Side-chain swaps in a nanobody against a barstar domain protein

The target is a barstar (barnase inhibitor) domain-containing protein from Gammaproteobacteria.

Target sequence: MVQVDANLISDWQTFHSVFAKQFGFPGFYGRNMDAWVDCLSYLDDPSAGMSSIHVQNGQTLSLVIDNAQSFKRRCPEQFKALVECAAFVNWRIVVAGGTPLLALAFNV

Starting nanobody, numbered sequentially along the chain: QVQLVETGGGLVQPGGSLRLSCTASGYTSDVYFMNWVRQAPGKGLEWLSGILRSTGNTYYVDSVKGRFTISRDNAKNTLYLQMNSLQPDDTAVYFCARVVFDEDTLEEEEYWGQGTQVTVSS

Predicted starting complex, target first:
Amino acid sequence: MVQVDANLISDWQTFHSVFAKQFGFPGFYGRNMDAWVDCLSYLDDPSAGMSSIHVQNGQTLSLVIDNAQSFKRRCPEQFKALVECAAFVNWRIVVAGGTPLLALAFNV
Amino acid sequence: QVQLVETGGGLVQPGGSLRLSCTASGYTSDVYFMNWVRQAPGKGLEWLSGILRSTGNTYYVDSVKGRFTISRDNAKNTLYLQMNSLQPDDTAVYFCARVVFDEDTLEEEEYWGQGTQVTVSS
């Protein structure tokens, strides 16, 4: 389980800083949603070096967003991108018959 | 609800090109992403390419990078796949798929077209 305090997010810069810290994205992390999707698509492959957080094959990581109602209100653009991109990470795997990598949960 | 219709499939020789189109009707939300997926004879589904509405970013599976280009025309509500340098291994039924989210509840819905056949044969 990874827990993100969305009160620490107020813009794109803080969005990327919070996620890079919580997941341990590599130093070359591009700080854009392409890079975010890329890093999280390798949660089940530790050898890729794209995250310090990993899942075992066939397992799903719970990503819990605290203060989600406030986050959605304050940062609607970041909130929408999070929803779309997390689902997109899973979609490419699920279409091929695989297990989702992420499960978003929102605490208000 | 969303309805998707693919067109542009057909028979082409190796090295040839095709452009697939997918026209959508019935929008429900502006939180969604769009994809091309194919199914070769006797095989499972293979995700090929996607485009996210929120970021505008495009993505490709490695086997089609440099040969296939995804694009959209929002005024026509149409998704495209330009396929170049086609090879027999590209023979499949090609589907467009859209994943749509309710902005308030975050409920997810998948919409699929009926598919269009692409056959690459000499």

All structures and binding effects described here are computed, and none is measured in a laboratory.

The binder's F33, in CDR1, rests against the target's A87, F88 and W91. Would an F33P variant be expected to lose grip on the target?

Yes, its predicted grip loosens greatly. Proline touches the target's E84 and F88 but misses A87 and W91, and the binder's neighboring Y32 loses a backbone hydrogen bond to E84. Removing the aromatic ring and constraining the loop probably both hurt. The starting sequence remains the working design.

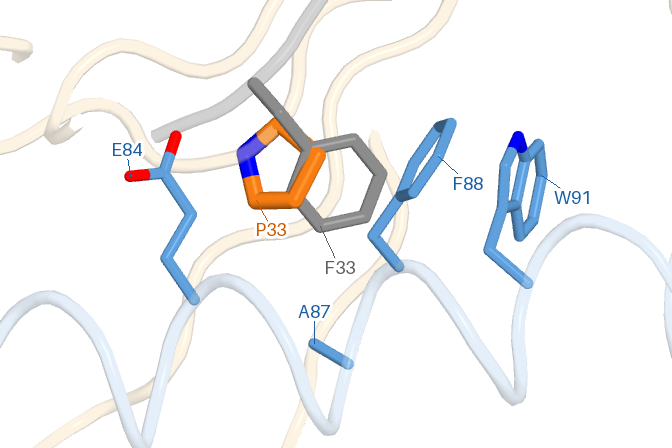
F33P beside target E84, A87, F88 and W91, with the old side chain gray, the new one orange and target residues blue. The close-ups each come from a single predicted structure, whose polar contacts are dashed; a bond that most other predictions lack is treated as absent in the text.

In CDR2, the binder's Y59 hydrogen-bonds to the target's D34 and lies against D34, V37 and F88. True or false: with Y59N, the binder is predicted to bind less well than the working design.

True, it binds less well in the model. Asparagine retains only the contact with target F88, apparently being too small to cover the patch that the ring spans.

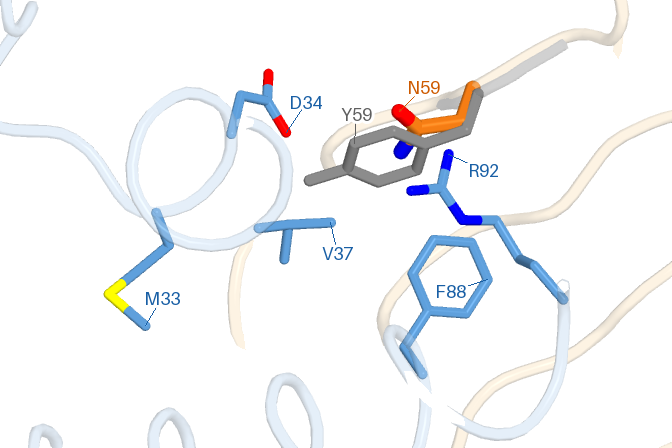
Y59N with target M33, D34, V37, F88 and R92.

What happens to predicted affinity when the binder's T55, which touches the target's M33, undergoes the swap T55S?

It holds about steady, and the working design keeps threonine. Serine lacks the methyl group and makes no lasting contact with the target, which suggests that touching M33 contributes little.

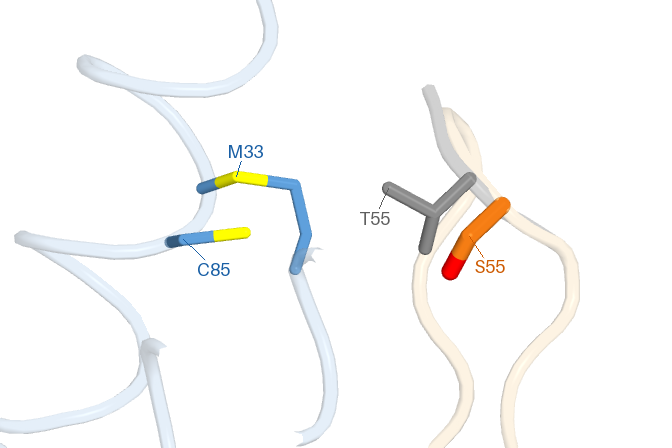
T55S near target M33 and C85.

The binder's N57 sits against the target's D34 and hydrogen-bonds to it. If the N57T variant were made, would its modelled grip weaken?

No, it stays about the same, and the swap is not kept. Threonine makes both kinds of contact with target D34, so one small polar side chain seems able to stand in for another.

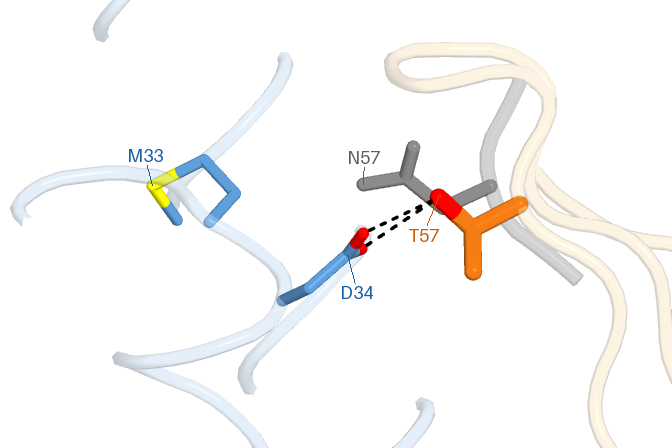
N57T beside target M33 and D34.

In CDR3, the binder's D104 has no stable contact with the target. True or false: with D104R, predicted binding falls short of the working design's.

False, it is about equal, and aspartate stays. Arginine only grazes the target's K72, probably engaging too little for the reversed charge to matter.

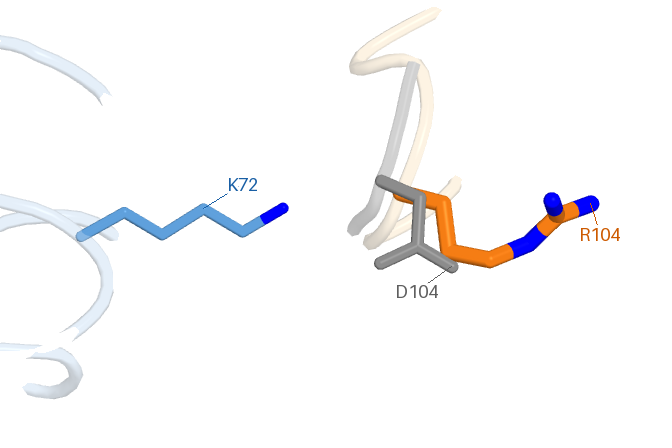
Binder swap D104R with target K72.

What happens to computed affinity when the same unengaged binder aspartate is lengthened by one carbon, in D104E?

Affinity is essentially unchanged in the prediction, so the working design stands. Glutamate does form a salt bridge with the target's K72. The attraction may be offset by the cost of fixing flexible side chains in place and stripping water from their charges.

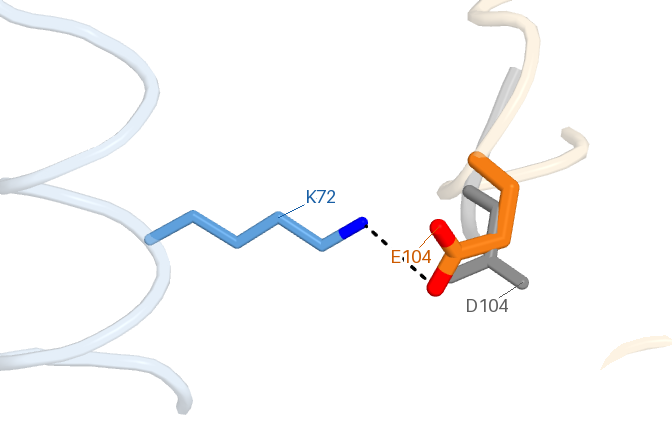
Binder swap D104E with target K72.

The binder's G50 just brushes the target's F88, while binder N57 touches and hydrogen-bonds to target D34. Would a variant combining G50P and N57D be predicted to lose grip?

Yes, its expected grip is far looser. The model finds no reliable placement for it, so contacts cannot explain the result. Proline may distort the strand leading into CDR2, and aspartate may repel target D34, but the two effects cannot be separated.

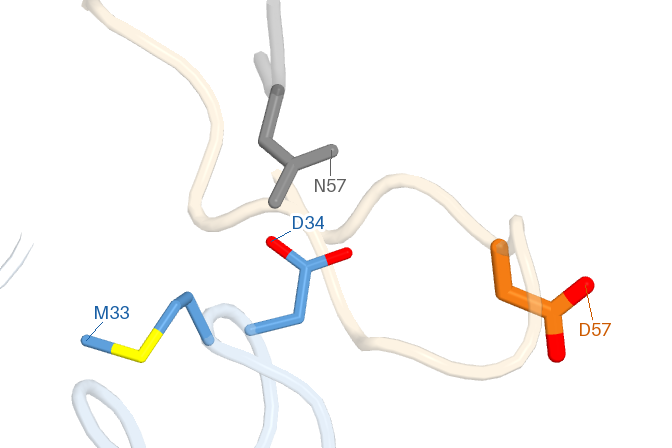
N57D near target M33 and D34, with the variant laid onto the earlier design's pose.

F33W enlarges the binder ring that meets the target's A87, F88 and W91. True or false: this variant is expected to bind less well than the working design.

True, predicted binding weakens. Tryptophan reaches the same target residues, but hydrogen bonds from binder Y32 to target E84 and from binder N35 to target W91 disappear, even as binder E110 gains one to W91. The bulkier ring may unsettle a site that phenylalanine already fills.

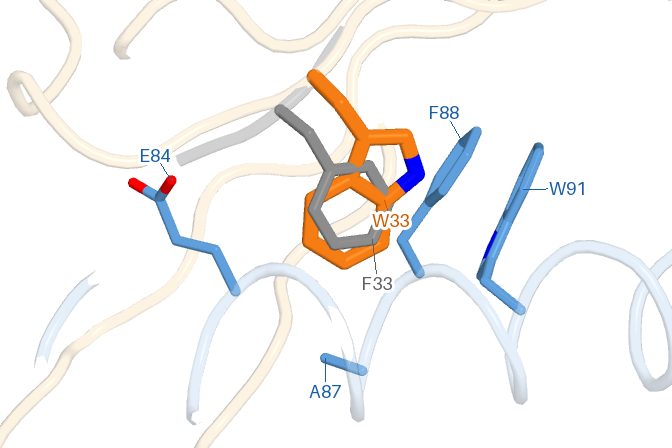
F33W among target E84, A87, F88 and W91.

The binder's S54 touches the target's A81 and E84, with backbone and side-chain hydrogen bonds to E84, and binder V99 leans on target W91. What happens to predicted affinity when S54K and V99M are introduced together?

It falls sharply, and no trustworthy bound structure emerges to show why. Lysine might be repelled by target K80, or methionine might crowd target W91. Neither swap can be blamed alone.

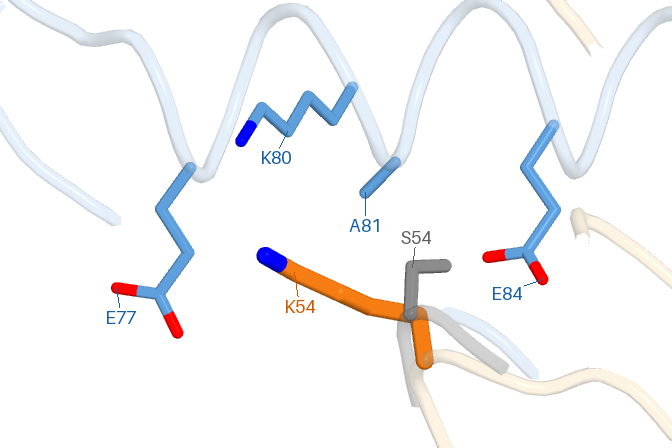
S54K with target E77, K80, A81 and E84.

S54I replaces that same binder serine, which touches target A81 and hydrogen-bonds to target E84, with a branched hydrocarbon. Would the variant lose grip in the model?

No, its predicted grip tightens, and S54I enters the working design. Isoleucine gives up the side-chain hydrogen bond but keeps the backbone one, and lies against the target's K80, A81 and E84. Binder T55 also gains a backbone hydrogen bond to E84. The likely benefit is nonpolar packing along this helix, since even lysine and glutamate offer carbon stems beneath their charged tips.

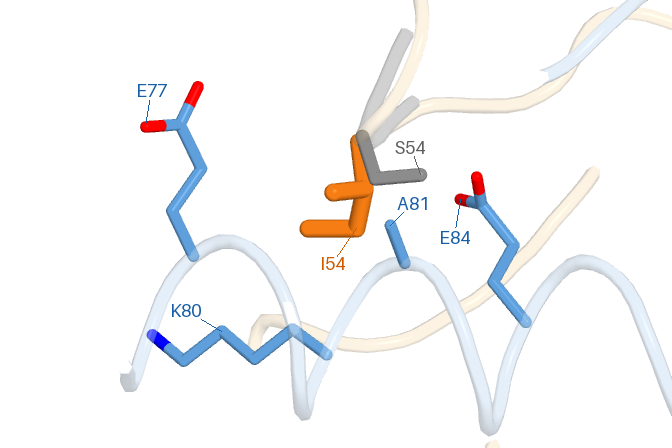
S54I with target E77, K80, A81 and E84.

The binder's L52 now nestles against the target's E84 and F88. True or false: with L52D, the binder is no longer predicted to bind as well as the working design.

True, its computed binding is far weaker. There is no dependable structure to inspect, but the chemistry suggests a cause: aspartate removes a greasy partner from target F88 and brings negative charge toward target E84.

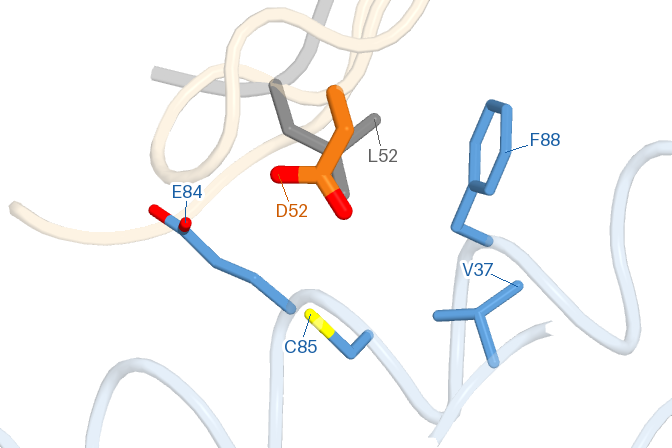
L52D among target V37, E84, C85 and F88.

Binder Y59 still covers the target's D34, V37 and F88 and hydrogen-bonds to D34. What happens to modelled affinity with Y59R?

It falls. Arginine forms salt bridges with the target's D34 and D38 and still touches V37 and F88, but it also comes close to the target's positively charged R92. That repulsion and the loss of the aromatic ring probably outweigh the new charge pairs.

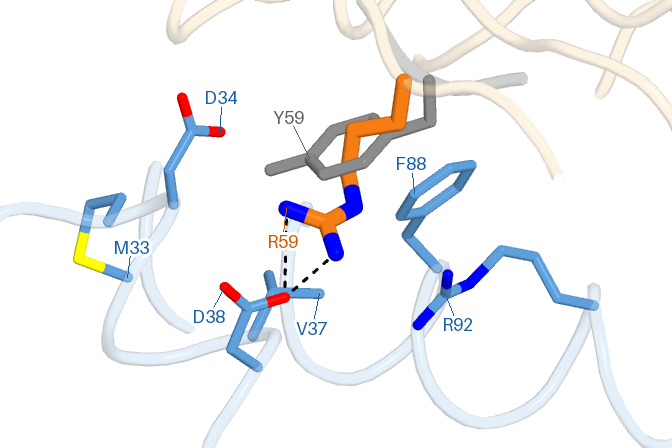
Y59R with target M33, D34, V37, D38, F88 and R92.

In the working design, N57 only skims the target's M33 and D34. Binder E103 makes a backbone hydrogen bond to target K72 and lies against target K80, forming a salt bridge. Would a variant with N57R and E103Y be expected to lose grip?

Yes, its predicted grip loosens. Arginine touches target D34 and pairs with D38, while tyrosine keeps the backbone bond, touches target K80 and hydrogen-bonds to E84. However, K80 loses its salt bridges to both E103 and D30 of the binder. That may account for the decline, though neither swap is tested alone.

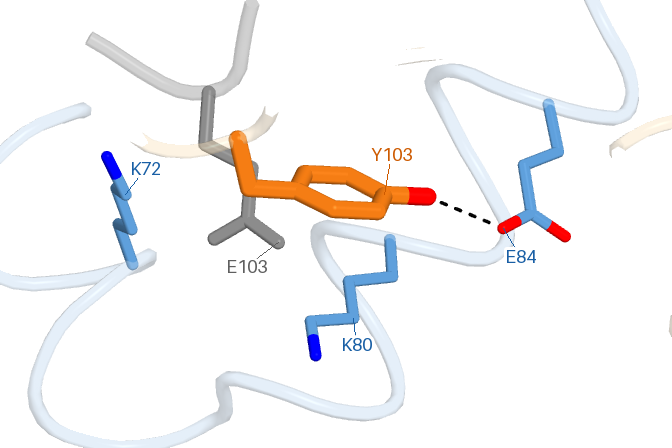
E103Y beside target K72, K80 and E84.

The binder's R53 contacts the target only through a backbone hydrogen bond to E84. True or false: R53G leaves the binder with weaker predicted binding than the working design.

True, it binds less well in the model. Glycine keeps the backbone bond, so the contacts do not explain the loss. One possibility is that glycine makes CDR2 more flexible and costlier to hold in its binding shape.

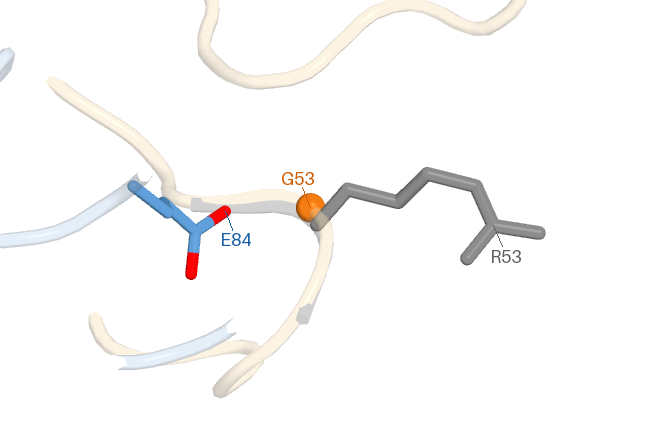
R53G next to target E84.

Binder R53 has its backbone bond to target E84, and binder N57 hardly reaches target M33 and D34. What happens to predicted affinity when R53S and N57S are introduced together?

It rises, and both swaps join S54I in the working design. S53 keeps the backbone bond and adds a side-chain hydrogen bond to target E84, while S57 hydrogen-bonds to target D34. Short hydroxyl side chains seem well suited to these carboxylates, although the share due to each swap is unknown.

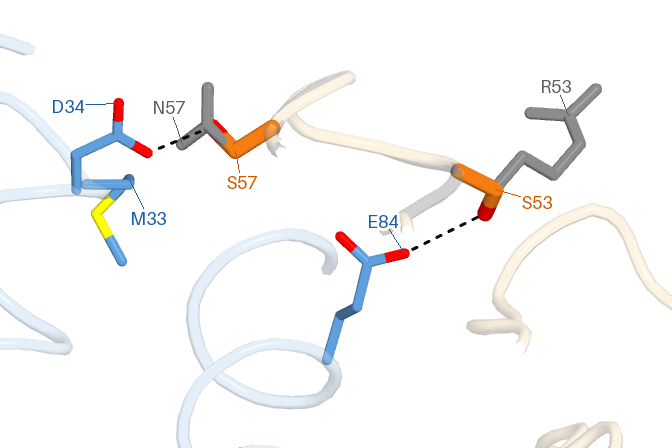
R53S and N57S with target M33, D34 and E84.

Binder Y59 hydrogen-bonds to the target's D34 and touches its V37 and F88, and binder D104 now has a salt bridge to target K72. If a variant carried Y59F and D104K, would its modelled grip loosen?

No, it stays about the same, and neither swap is carried forward. Phenylalanine sits against the target's D34, V37 and F88 without the hydrogen bond, and lysine finds no steady partner. Unless the swaps offset each other, both the tyrosine hydroxyl and the salt bridge appear dispensable.

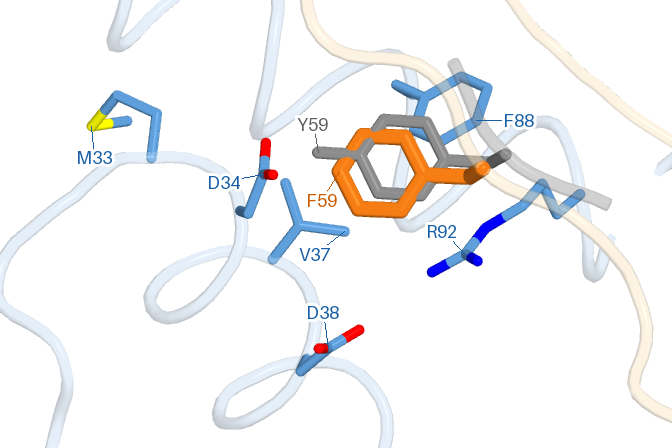
Y59F with target M33, D34, V37, D38, F88 and R92.

In CDR3, the binder's F101 presses against the target's V83 and A87. True or false: with F101V, the binder is expected to bind less well than the working design.

False, it is predicted to bind better, and F101V is kept. Valine touches only target V83. Nearby, binder E103 trades its backbone hydrogen bond and salt bridge for close packing against the target's K72, F79 and K80. The smaller side chain may let the loop settle more comfortably on the target.

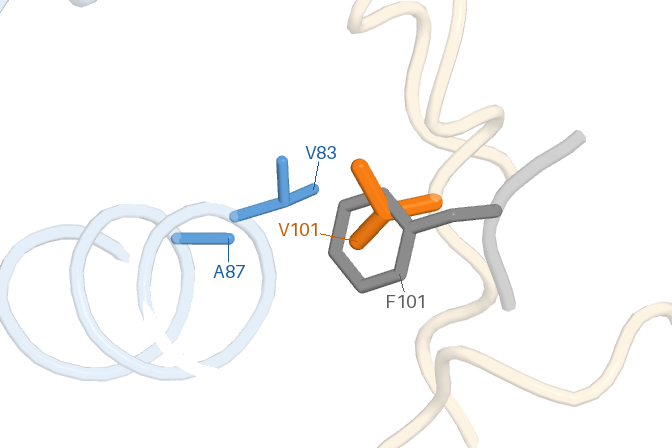
F101V beside target V83 and A87.

Binder L52 lies against the target's E84 and F88. What happens to computed affinity when L52I moves the branch in its side chain closer to the backbone?

It falls, so leucine stays. Isoleucine keeps target F88 but touches C85 in place of E84, and binder T55 loses its backbone hydrogen bond to target E84. This site appears to depend on shape as well as nonpolar character.

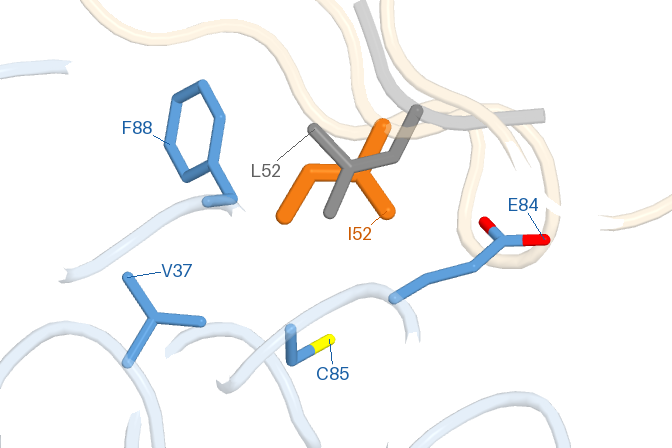
L52I among target V37, E84, C85 and F88.

The best design overall carries R53S, S54I, N57S and F101V, and it is predicted to bind far better than the starting nanobody.

Its sequence: QVQLVETGGGLVQPGGSLRLSCTASGYTSDVYFMNWVRQAPGKGLEWLSGILSITGSTYYVDSVKGRFTISRDNAKNTLYLQMNSLQPDDTAVYFCARVVVDEDTLEEEEYWGQGTQVTVSS

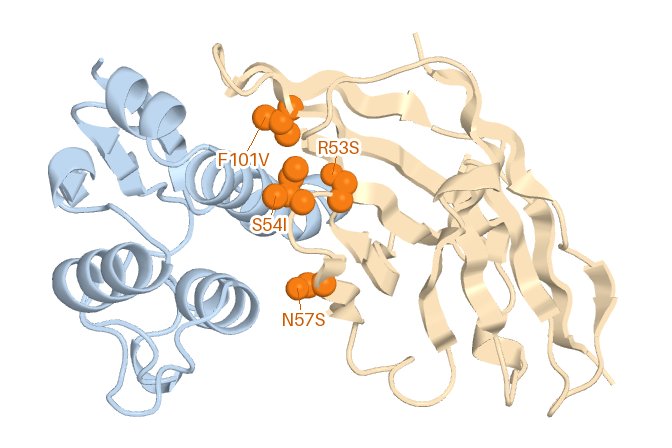
The whole final complex, with the target pale blue, the binder pale orange and side chains that differ from the start as orange spheres.

The predictions favor a binder that covers the target's helical surface from K80 to V95 with well-fitted nonpolar side chains. Around target F88, that means phenylalanine at binder position 33, leucine at 52 and tyrosine or phenylalanine at 59. Isoleucine is preferred to serine at binder position 54, and valine to phenylalanine at 101. The binder's V37, W47 and W112 also surround target W91 in the model, though no swap tests them.

At the polar sites, the predictions favor serines at binder positions 53 and 57, taken as a pair, facing target E84 and D34, with the CDR2 backbone also bonded to E84. Binder position 104 tolerates either charge, and 55 accepts serine as well as threonine.

The binder swaps to avoid, by these predictions, are proline or tryptophan at 33, aspartate or isoleucine at 52, glycine at 53, and asparagine or arginine at 59. The same goes for the pairs G50P with N57D, S54K with V99M, and N57R with E103Y. Against this target, a side chain that fits appears to do more for predicted affinity than an added salt bridge.